# Designing a minibinder for 2-amino-4-hydroxy-6-hydroxymethyldihydropteridine diphosphokinase from Caldilineaceae

Target: MATALILAGSNVDRERNLPAALDALRRLPGLRVQAVSAIHDTPAIGPDGRPSGQPNFHNVALRVETELGYQQLRQRLREVEARLGRVRTEDKFAPRPIDLDIVWYAPDDGGPPVVDPDLARYAHVVLPLAEIAPDWQDPTTGHSLQELAARFRPTARPAG

Starting binder: MRNRAFEALVEYLREELREELDIDLDEFDEEIEAMAGYYFSRFFGGEASDEEVDEVLESDPDAMDDLYRIAFDALNSRFERRLRRRRRRRRRR

Predicted structure:
């Protein structure tokens, strides 16, 4: 079976939408949820890379075992997003209430994983992933997720 | 392989890697094509027909851009590490 790391994020009705997405993932045929991170609260990032002023995201990472190929899993996640987003909005340009991204897809044949290139750039991605897969080594950077996560945590405080 | 999307991926990777790393395409082109093939096959499925690929691209407008980003990042990091090793060996002389 392949193993994947999925990032679930919401900043619209997040107390309902995030649990609803997790429930939907637990019911997907061919997908077994093996671990779920704590909820991480992070600022919404705008198109210029600065805080956007939108409500904070709640992000949760899931480690799953799957019989699905990468595109099949991707399609299932988009279907869950659409169900949750289309029920709640009449504005076709409104933000989706849930984002479900494959951050890491590790095939079971020993080949290189498919990894989101933005994995190491954002604390809201790395921190929850490191909780559920701390020893996995990012092939782009050569560092474990635990090592990448340490970059976002203070190691010392300046005197005074 | 004559899939338009695959050829587009290879051409994208050639152009972007040449610009980012200033590589000699004559040296790297065979590996670019091989790795493009790996990520294309992993993304769409190794047995996916041209028609199945086209259906995915039509129904998921972000798919091709995501494949570009994934494959570029993988090749860029691999080639950058190789180039870095070459510079270290030259300095030790």
């Amino acid at each position: 079976m392949a193993t994947a790391l999925i990032l679930a994020g919401s900043n619209v009705d997040r107390e309902r939408n995030l649990p609803a997405a997790l429930d939907a993932l637990r019911r997907l045929p061919g997908l077994r949820v093996q671990a779920v991170s704590a909820i991480h609260d992070t600022p919404a990032i705008g198109p210029d890379g600065r805080p956007s002023g939108q409500p904070n995201f709640h992000n949760v990472a899931l480690r799953v075992e799957t019989e699905l190929g990468y595109q099949q899993l991707r399609q299932r996640l988009r279907e869950v997003e659409a169900r949750l987003g289309r029920v709640r909005t009449e504005d076709k340009f409104a933000p989706r209430p849930i984002d479900l991204d494959i951050v890491w897809y590790a095939p079971d044949d020993g080949g290189p994983p498919v990894v989101d290139p933005d994995l190491a750039r954002y604390a809201h991605v790395v921190l929850p992933l490191a909780e559920i897969a701390p020893d996995w080594q990012d092939p782009t950077t050569g560092h474990s997720l635990q090592e990448l996560a340490a970059r976002f945590r203070p190691t010392a405080r300046p005197a005074g | 392989m004559r899939n338009r999307a695959f050829e587009a991926l290879v051409e994208y990777l050639r152009e972007e890697l040449r610009e980012e790393l200033d590589i000699d395409l004559d040296e790297f082109d065979e590996e670019i094509e091989a790795m493009a093939g790996y990520y294309f096959s992993r993304f769409f499925g190794g047995e996916a027909s041209d028609e199945e690929v086209d259906e995915v691209l039509e129904s998921d407008p972000d798919a091709m851009d995501d494949l570009y980003r994934i494959a570029f990042d993988a090749l860029n990091s691999r080639f950058e590490r190789r180039l870095r090793r070459r510079r270290r060996r030259r300095r030790r002389r």

All structures and shifts in binding described here are computational predictions, not measurements.

## Design 1: tyrosine 38 to serine, aspartate 66 to glutamate

The binder's Tyr38, in helix 2, rests against the target's Gly111 and Pro112 and hydrogen-bonds to the Pro112 backbone. Asp66, in helix 4, forms a salt bridge with the target's Arg74. How do a smaller side chain and a longer acid fare?

Predicted affinity is far lower, and the binder cannot be placed reliably. Serine probably cannot fill the ring's place, though glutamate may also contribute.

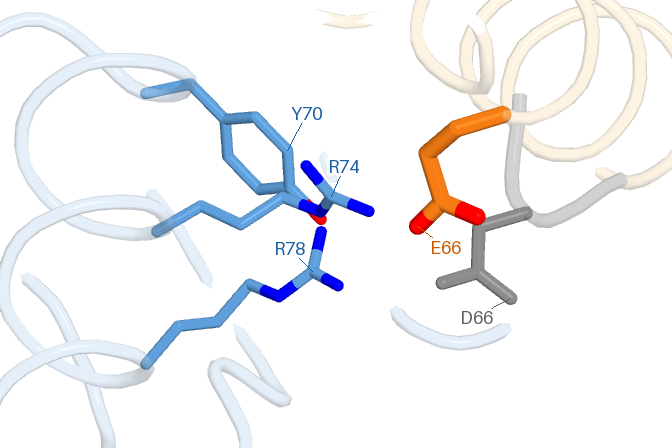
Aspartate 66 to glutamate near target Tyr70, Arg74 and Arg78, with the old side chain gray, the new orange and the target blue. These views use one predicted model apiece and draw its polar contacts as dashes; the text goes by what most predictions agree on, which may be fewer bonds.

## Design 2: alanine 63 to aspartate, aspartate 73 to leucine

In helix 4, Ala63 grazes the target's Arg74, while Asp73 contacts its Pro117 and hydrogen-bonds to its Thr140. What does moving the charge do?

The design is predicted to bind much worse, with no dependable pose. Leucine cannot make that hydrogen bond, which may be part of the cost.

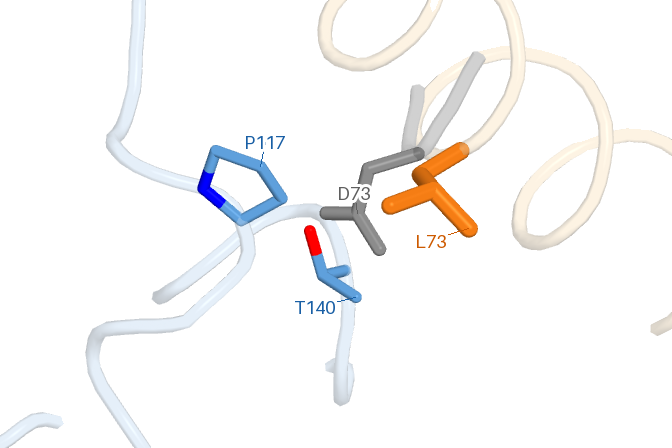
Aspartate 73 to leucine near target Pro117 and Thr140.

## Design 3: aspartate 66 to glutamate, arginine 69 to histidine

Asp66 pairs with the target's Arg74. Arg69, also in helix 4, bridges to the target's Asp116 and Asp118 and lies against Pro117. Can related residues substitute?

Predicted affinity decreases sharply, and the pose is uncertain. Histidine, shorter and mostly neutral, seems ill suited to those aspartates.

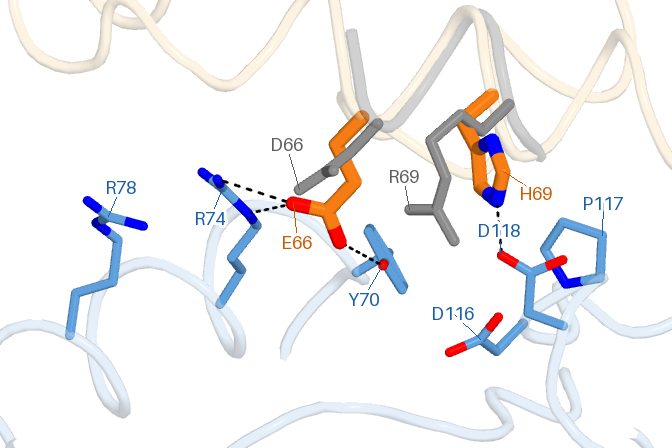
Aspartate 66 to glutamate and arginine 69 to histidine near target Arg74, Asp116 and Asp118.

## Design 4: tyrosine 38 to phenylalanine, aspartate 60 to glutamine

Tyr38 hydrogen-bonds to the target's Pro112. Asp60, in a binder loop, forms salt bridges with the target's Arg74 and Arg78. What happens without the hydroxyl and the charge?

Predicted affinity is much lower, and no reliable complex emerges. Either lost polar interaction could be responsible.

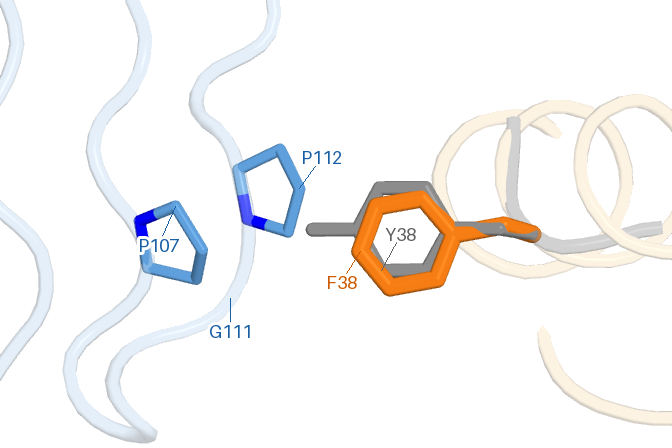
Tyrosine 38 to phenylalanine, overlaid on the earlier pose, near target Pro107, Gly111 and Pro112.

## Design 5: tyrosine 38 to histidine, aspartate 62 to phenylalanine

Tyr38 sits against the target's Gly111 and Pro112; Asp62, in helix 4, brushes its Arg74 and Arg78. Do different rings suit these sites?

This design is predicted to bind far worse, its placement unresolved. Histidine may lack tyrosine's reach, and phenylalanine removes a charge that complements the arginines.

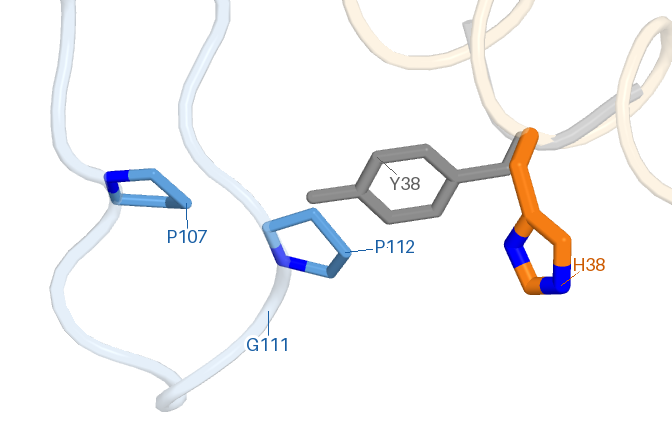
Tyrosine 38 to histidine, overlaid on the earlier pose, near target Pro107, Gly111 and Pro112.

## Design 6: alanine 63 to tryptophan, arginine 69 to histidine

Ala63 lies at the edge of the target's Arg74, and Arg69 pairs with its Asp116 and Asp118. What comes of trading charge for bulk?

Predicted affinity decreases greatly, leaving no trustworthy pose. His69 is again suspect, but tryptophan could also crowd the interface.

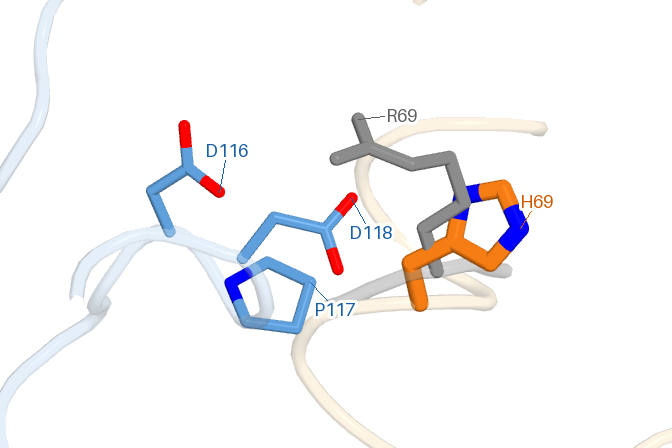
Arginine 69 to histidine near target Asp116, Pro117 and Asp118.

## Design 7: phenylalanine 43 to glutamine, arginine 69 to valine

Phe43, in helix 2, leans on the target's Tyr70 and Arg74, with a backbone hydrogen bond to Gln71. Arg69 engages the target's Asp116 and Asp118. How do the replacements compare?

Predicted affinity is far lower, with the binding mode unclear. Losing aromatic packing, salt bridges or both could explain it.

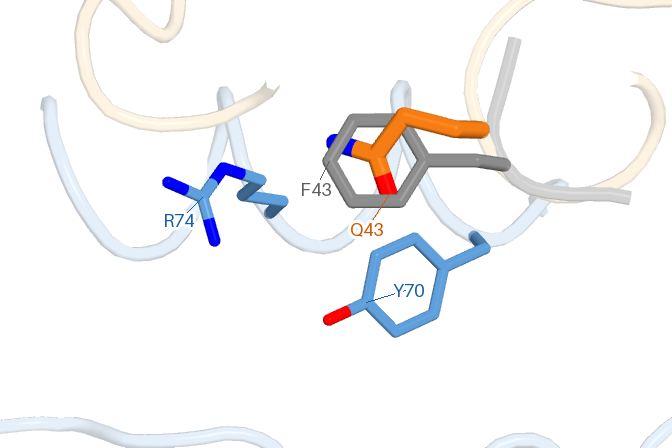
Phenylalanine 43 to glutamine, overlaid on the earlier pose, near target Tyr70 and Arg74.

## Design 8: arginine 42 to threonine, valine 56 to isoleucine

Arg42, in helix 2, contacts the target's Pro107 and Val114 and forms a salt bridge with Asp109. Val56, in helix 3, meets the target's Gln71. What follows from shortening one and enlarging the other?

Predicted affinity increases, making this the best design so far, and both changes carry forward. Thr42 gives up the salt bridge and touches the target's Tyr105 and Val114, while the binder's Tyr39 now also reaches Val114. Ile56 stays against Gln71. Closer packing may help, but neither change is isolated.

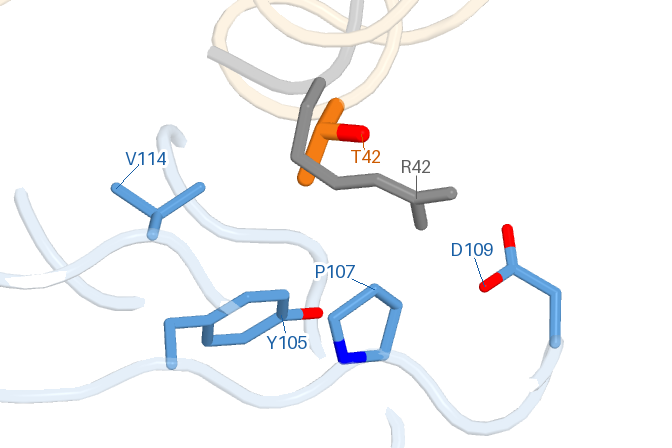
Arginine 42 to threonine near target Tyr105, Pro107, Asp109 and Val114.

## Design 9: glycine 37 to alanine, threonine 42 to arginine

Gly37, in helix 2, has no lasting target contact; Thr42 touches the target's Tyr105 and Val114. What does restoring arginine alongside an added methyl group do?

The design is predicted to bind much worse than design 8. Arg42 regains its original contacts, including the salt bridge, and Ala37 makes none, so the contacts leave the drop unexplained.

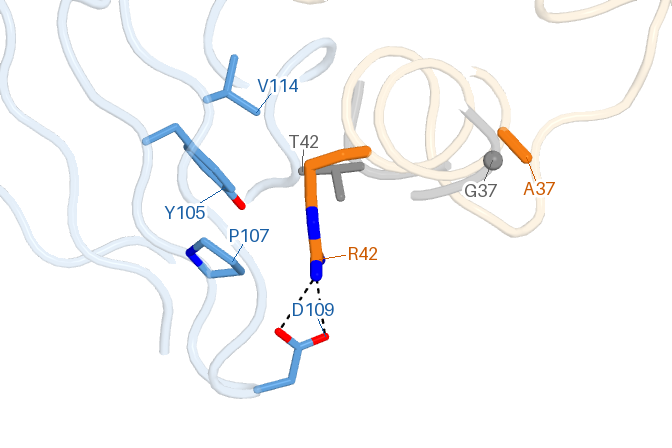
Threonine 42 to arginine and glycine 37 to alanine, with target Tyr105, Pro107, Asp109 and Val114.

## Design 10: threonine 42 to arginine, leucine 75 to alanine

Thr42 rests on the target's Tyr105 and Val114, while Leu75, in helix 4, makes no consistent target contact. How does arginine fare in this company?

Predicted affinity is higher, and this becomes the best design so far, carrying Arg42, Ile56 and Ala75 forward. Arg42 again meets the target's Pro107, Val114 and Asp109, while Tyr39 leaves Val114. Ala75 stays off the interface. Since design 9 also restores arginine, the contrast probably arises within the binder, from Ala37, Ala75 or both.

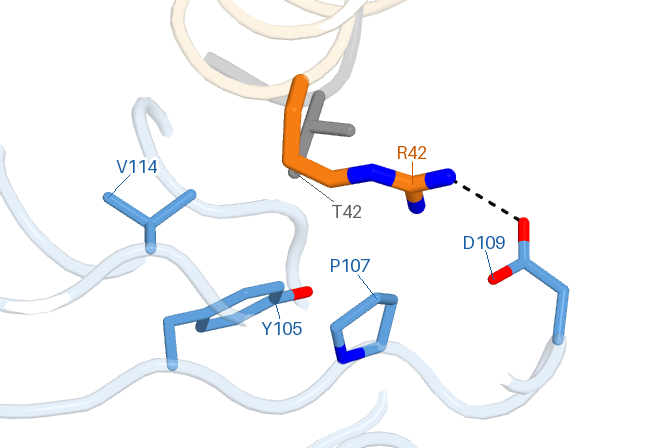
Threonine 42 to arginine near target Tyr105, Pro107, Asp109 and Val114.

## Design 11: phenylalanine 44 to leucine, glutamate 52 to alanine

Phe44, in helix 2, only skims the target's Gln71, and Glu52, in helix 3, has no regular target contact. Do such peripheral residues matter?

Predicted affinity decreases steeply, and the pose becomes unreliable. The contacts do not account for this; the binder's own packing may be disturbed.

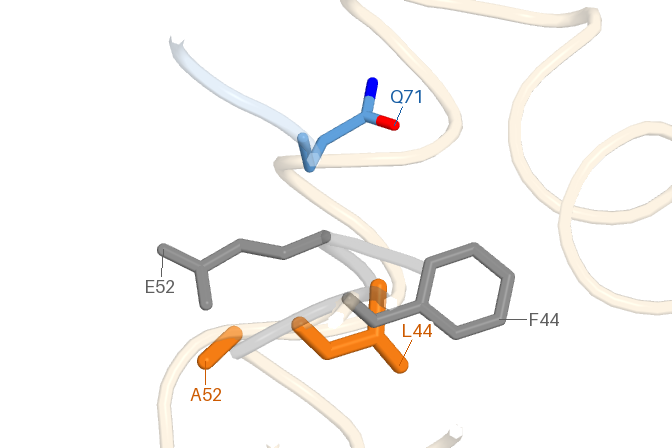
Phenylalanine 44 to leucine and glutamate 52 to alanine, with target Gln71.

## Design 12: aspartate 60 to methionine, arginine 81 to asparagine

Asp60 pairs with the target's Arg74 and Arg78. Arg81, in helix 4, hydrogen-bonds to the backbone of the target's Pro139. Can neutral residues serve?

Predicted affinity is much lower, with no credible placement. Methionine cannot form salt bridges, and asparagine may fall short of Pro139.

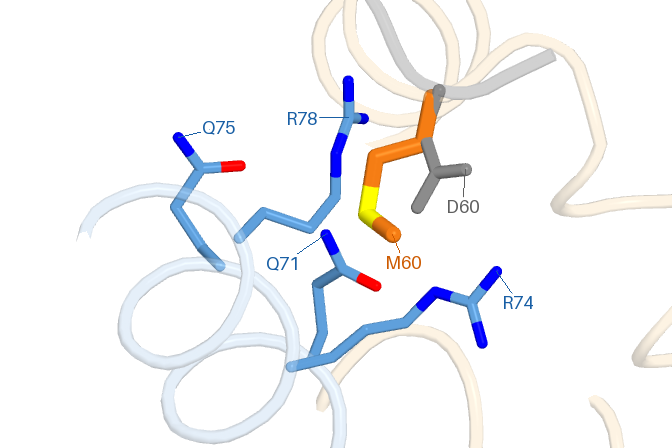
Aspartate 60 to methionine, overlaid on the earlier pose, near target Gln71, Arg74, Gln75 and Arg78.

## Design 13: glutamate 15 to arginine, serine 77 to glycine

Glu15, in helix 1, has no stable target contact, and Ser77, in helix 4, lightly touches the target's Thr140. What do a charge reversal and a deleted side chain do?

The design is predicted to bind far worse. Gly77 still grazes Thr140 and Arg15 gains no contact, so the interface offers no explanation.

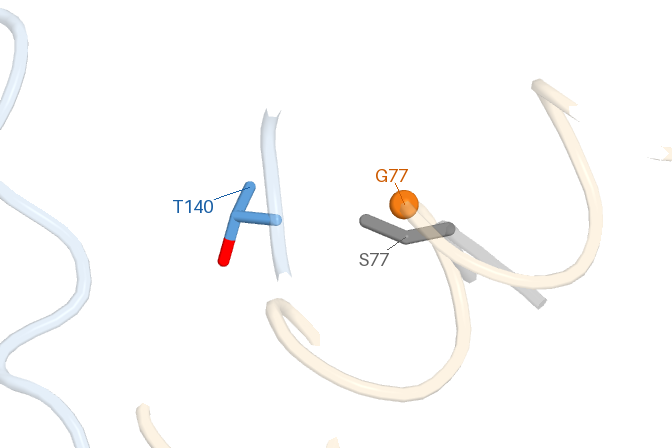
Serine 77 to glycine beside target Thr140.

## Design 14: phenylalanine 6 to tyrosine, serine 77 to glycine

Phe6, in helix 1, does not regularly meet the target; Ser77 brushes the target's Thr140. How does glycine fare with this partner?

Predicted affinity is about the same, and design 10 remains the best design so far. Tyr6 stays off the interface, Gly77 skims Thr140, and the binder's Tyr39 reaches the target's Val114. Glycine appears tolerable, pointing toward Arg15 as the likelier problem in design 13.

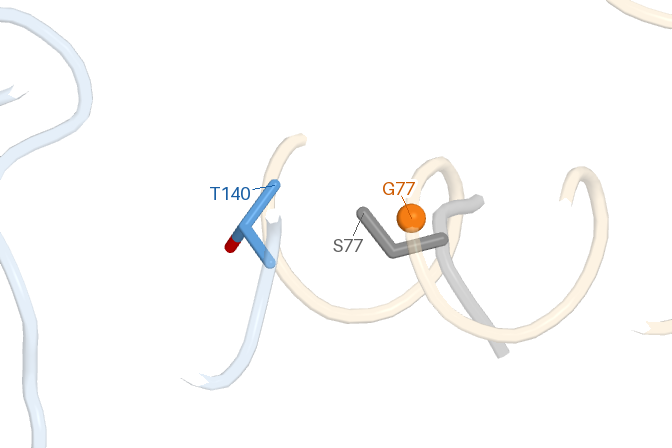
Serine 77 to glycine beside target Thr140.

## Design 15: arginine 42 to methionine, aspartate 62 to glutamate

Arg42 forms a salt bridge with the target's Asp109, while Asp62 only grazes its Arg74. What do a neutral chain and a longer acid bring?

Predicted affinity decreases greatly. Met42 contacts the target's Tyr105 and Val114, and Glu62 gains a salt bridge to Arg78. Losing the Asp109 pairing may hurt, but design 8 does well without it, so that is an incomplete explanation.

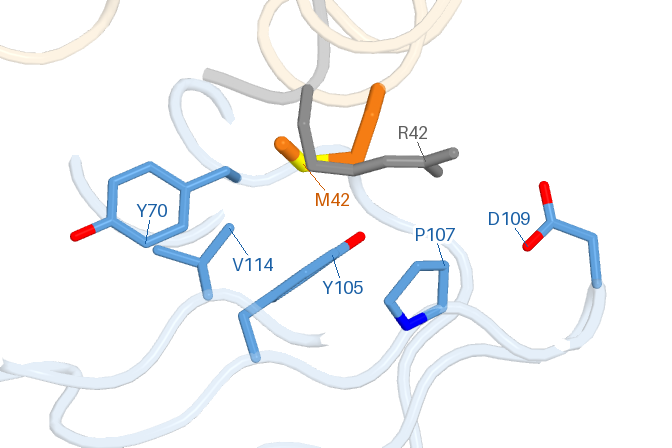
Arginine 42 to methionine near target Tyr105, Pro107, Asp109 and Val114.

## Design 16: valine 10 to leucine, phenylalanine 44 to leucine

Val10, in helix 1, lacks a lasting target contact, and Phe44 brushes the target's Gln71. Are these hydrophobic residues interchangeable?

Predicted affinity is lower. Leu10 makes no contact and Leu44 still brushes Gln71. The backbone hydrogen bond to Gln71 moves from the binder's Phe43 to Arg42, and Tyr39 meets the target's Val114, suggesting that helix 2 shifts.

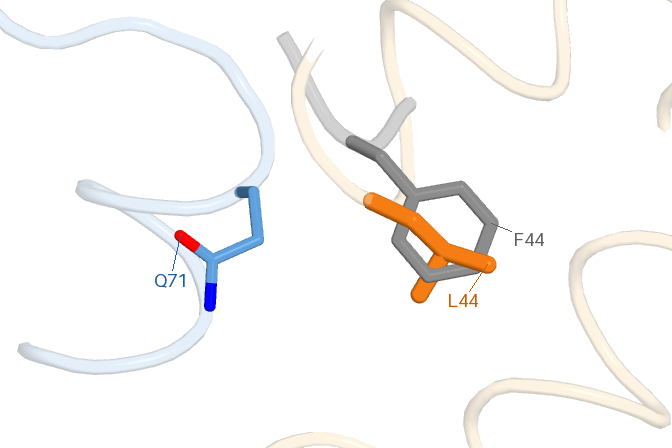
Phenylalanine 44 to leucine beside target Gln71.

## Design 17: aspartate 60 to threonine, alanine 63 to valine

Asp60 bridges the target's Arg74 and Arg78, and Ala63 lightly contacts Arg74. Do branched side chains fit here?

The design is predicted to bind much worse, and its pose is in doubt. As with glutamine and methionine, losing the charge at position 60 is a plausible cause, though never tested alone.

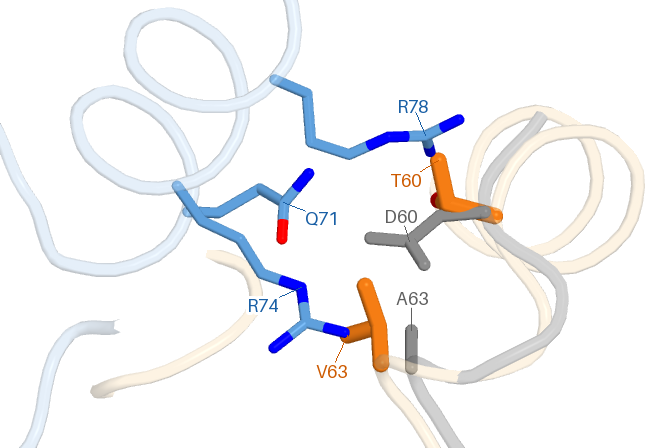
Aspartate 60 to threonine and alanine 63 to valine, overlaid on the earlier pose, near target Gln71, Arg74 and Arg78.

## What this target wants from a binder

Design 10 is the best overall, with a confidently modelled interface and far higher predicted affinity than the start. Its net changes are valine 56 to isoleucine and leucine 75 to alanine.

Final binder: MRNRAFEALVEYLREELREELDIDLDEFDEEIEAMAGYYFSRFFGGEASDEEVDEILESDPDAMDDLYRIAFDAANSRFERRLRRRRRRRRRR

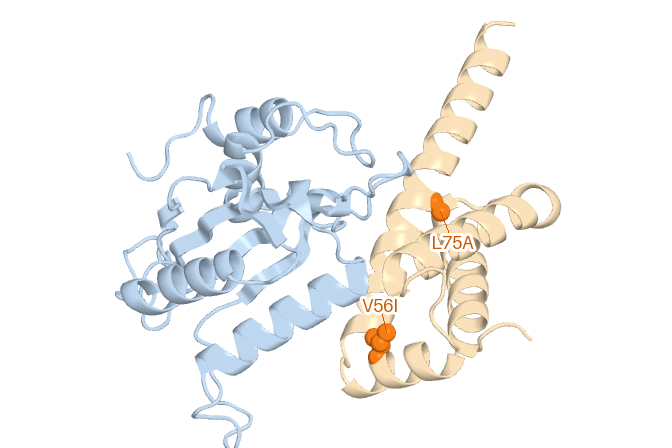
The final complex, with the target pale blue, the binder pale orange and the changed side chains as orange spheres.

The predictions favor complementary charges: binder Asp60 and Asp66 facing the target's Arg74 and Arg78, and binder Arg69 facing Asp116 and Asp118. Arg42 pairs with the target's Asp109, although threonine is also workable there.

They also favor binder Tyr38 against the target's Gly111 and Pro112, aromatic Phe43 against Tyr70 and Arg74, and aliphatic Ile56 and Ile70 against Gln71 and Val114, respectively. Binder Asp73 and Arg81 supply hydrogen bonds to the target's Thr140 and Pro139.

Because changes come in pairs, individual blame remains tentative. Still, the predictions argue against neutralizing binder positions 60 or 69, replacing Tyr38, lengthening Asp66, enlarging Ala63 or putting leucine at 44. Even changes away from the interface, such as alanine at 37 or arginine at 15, may be costly.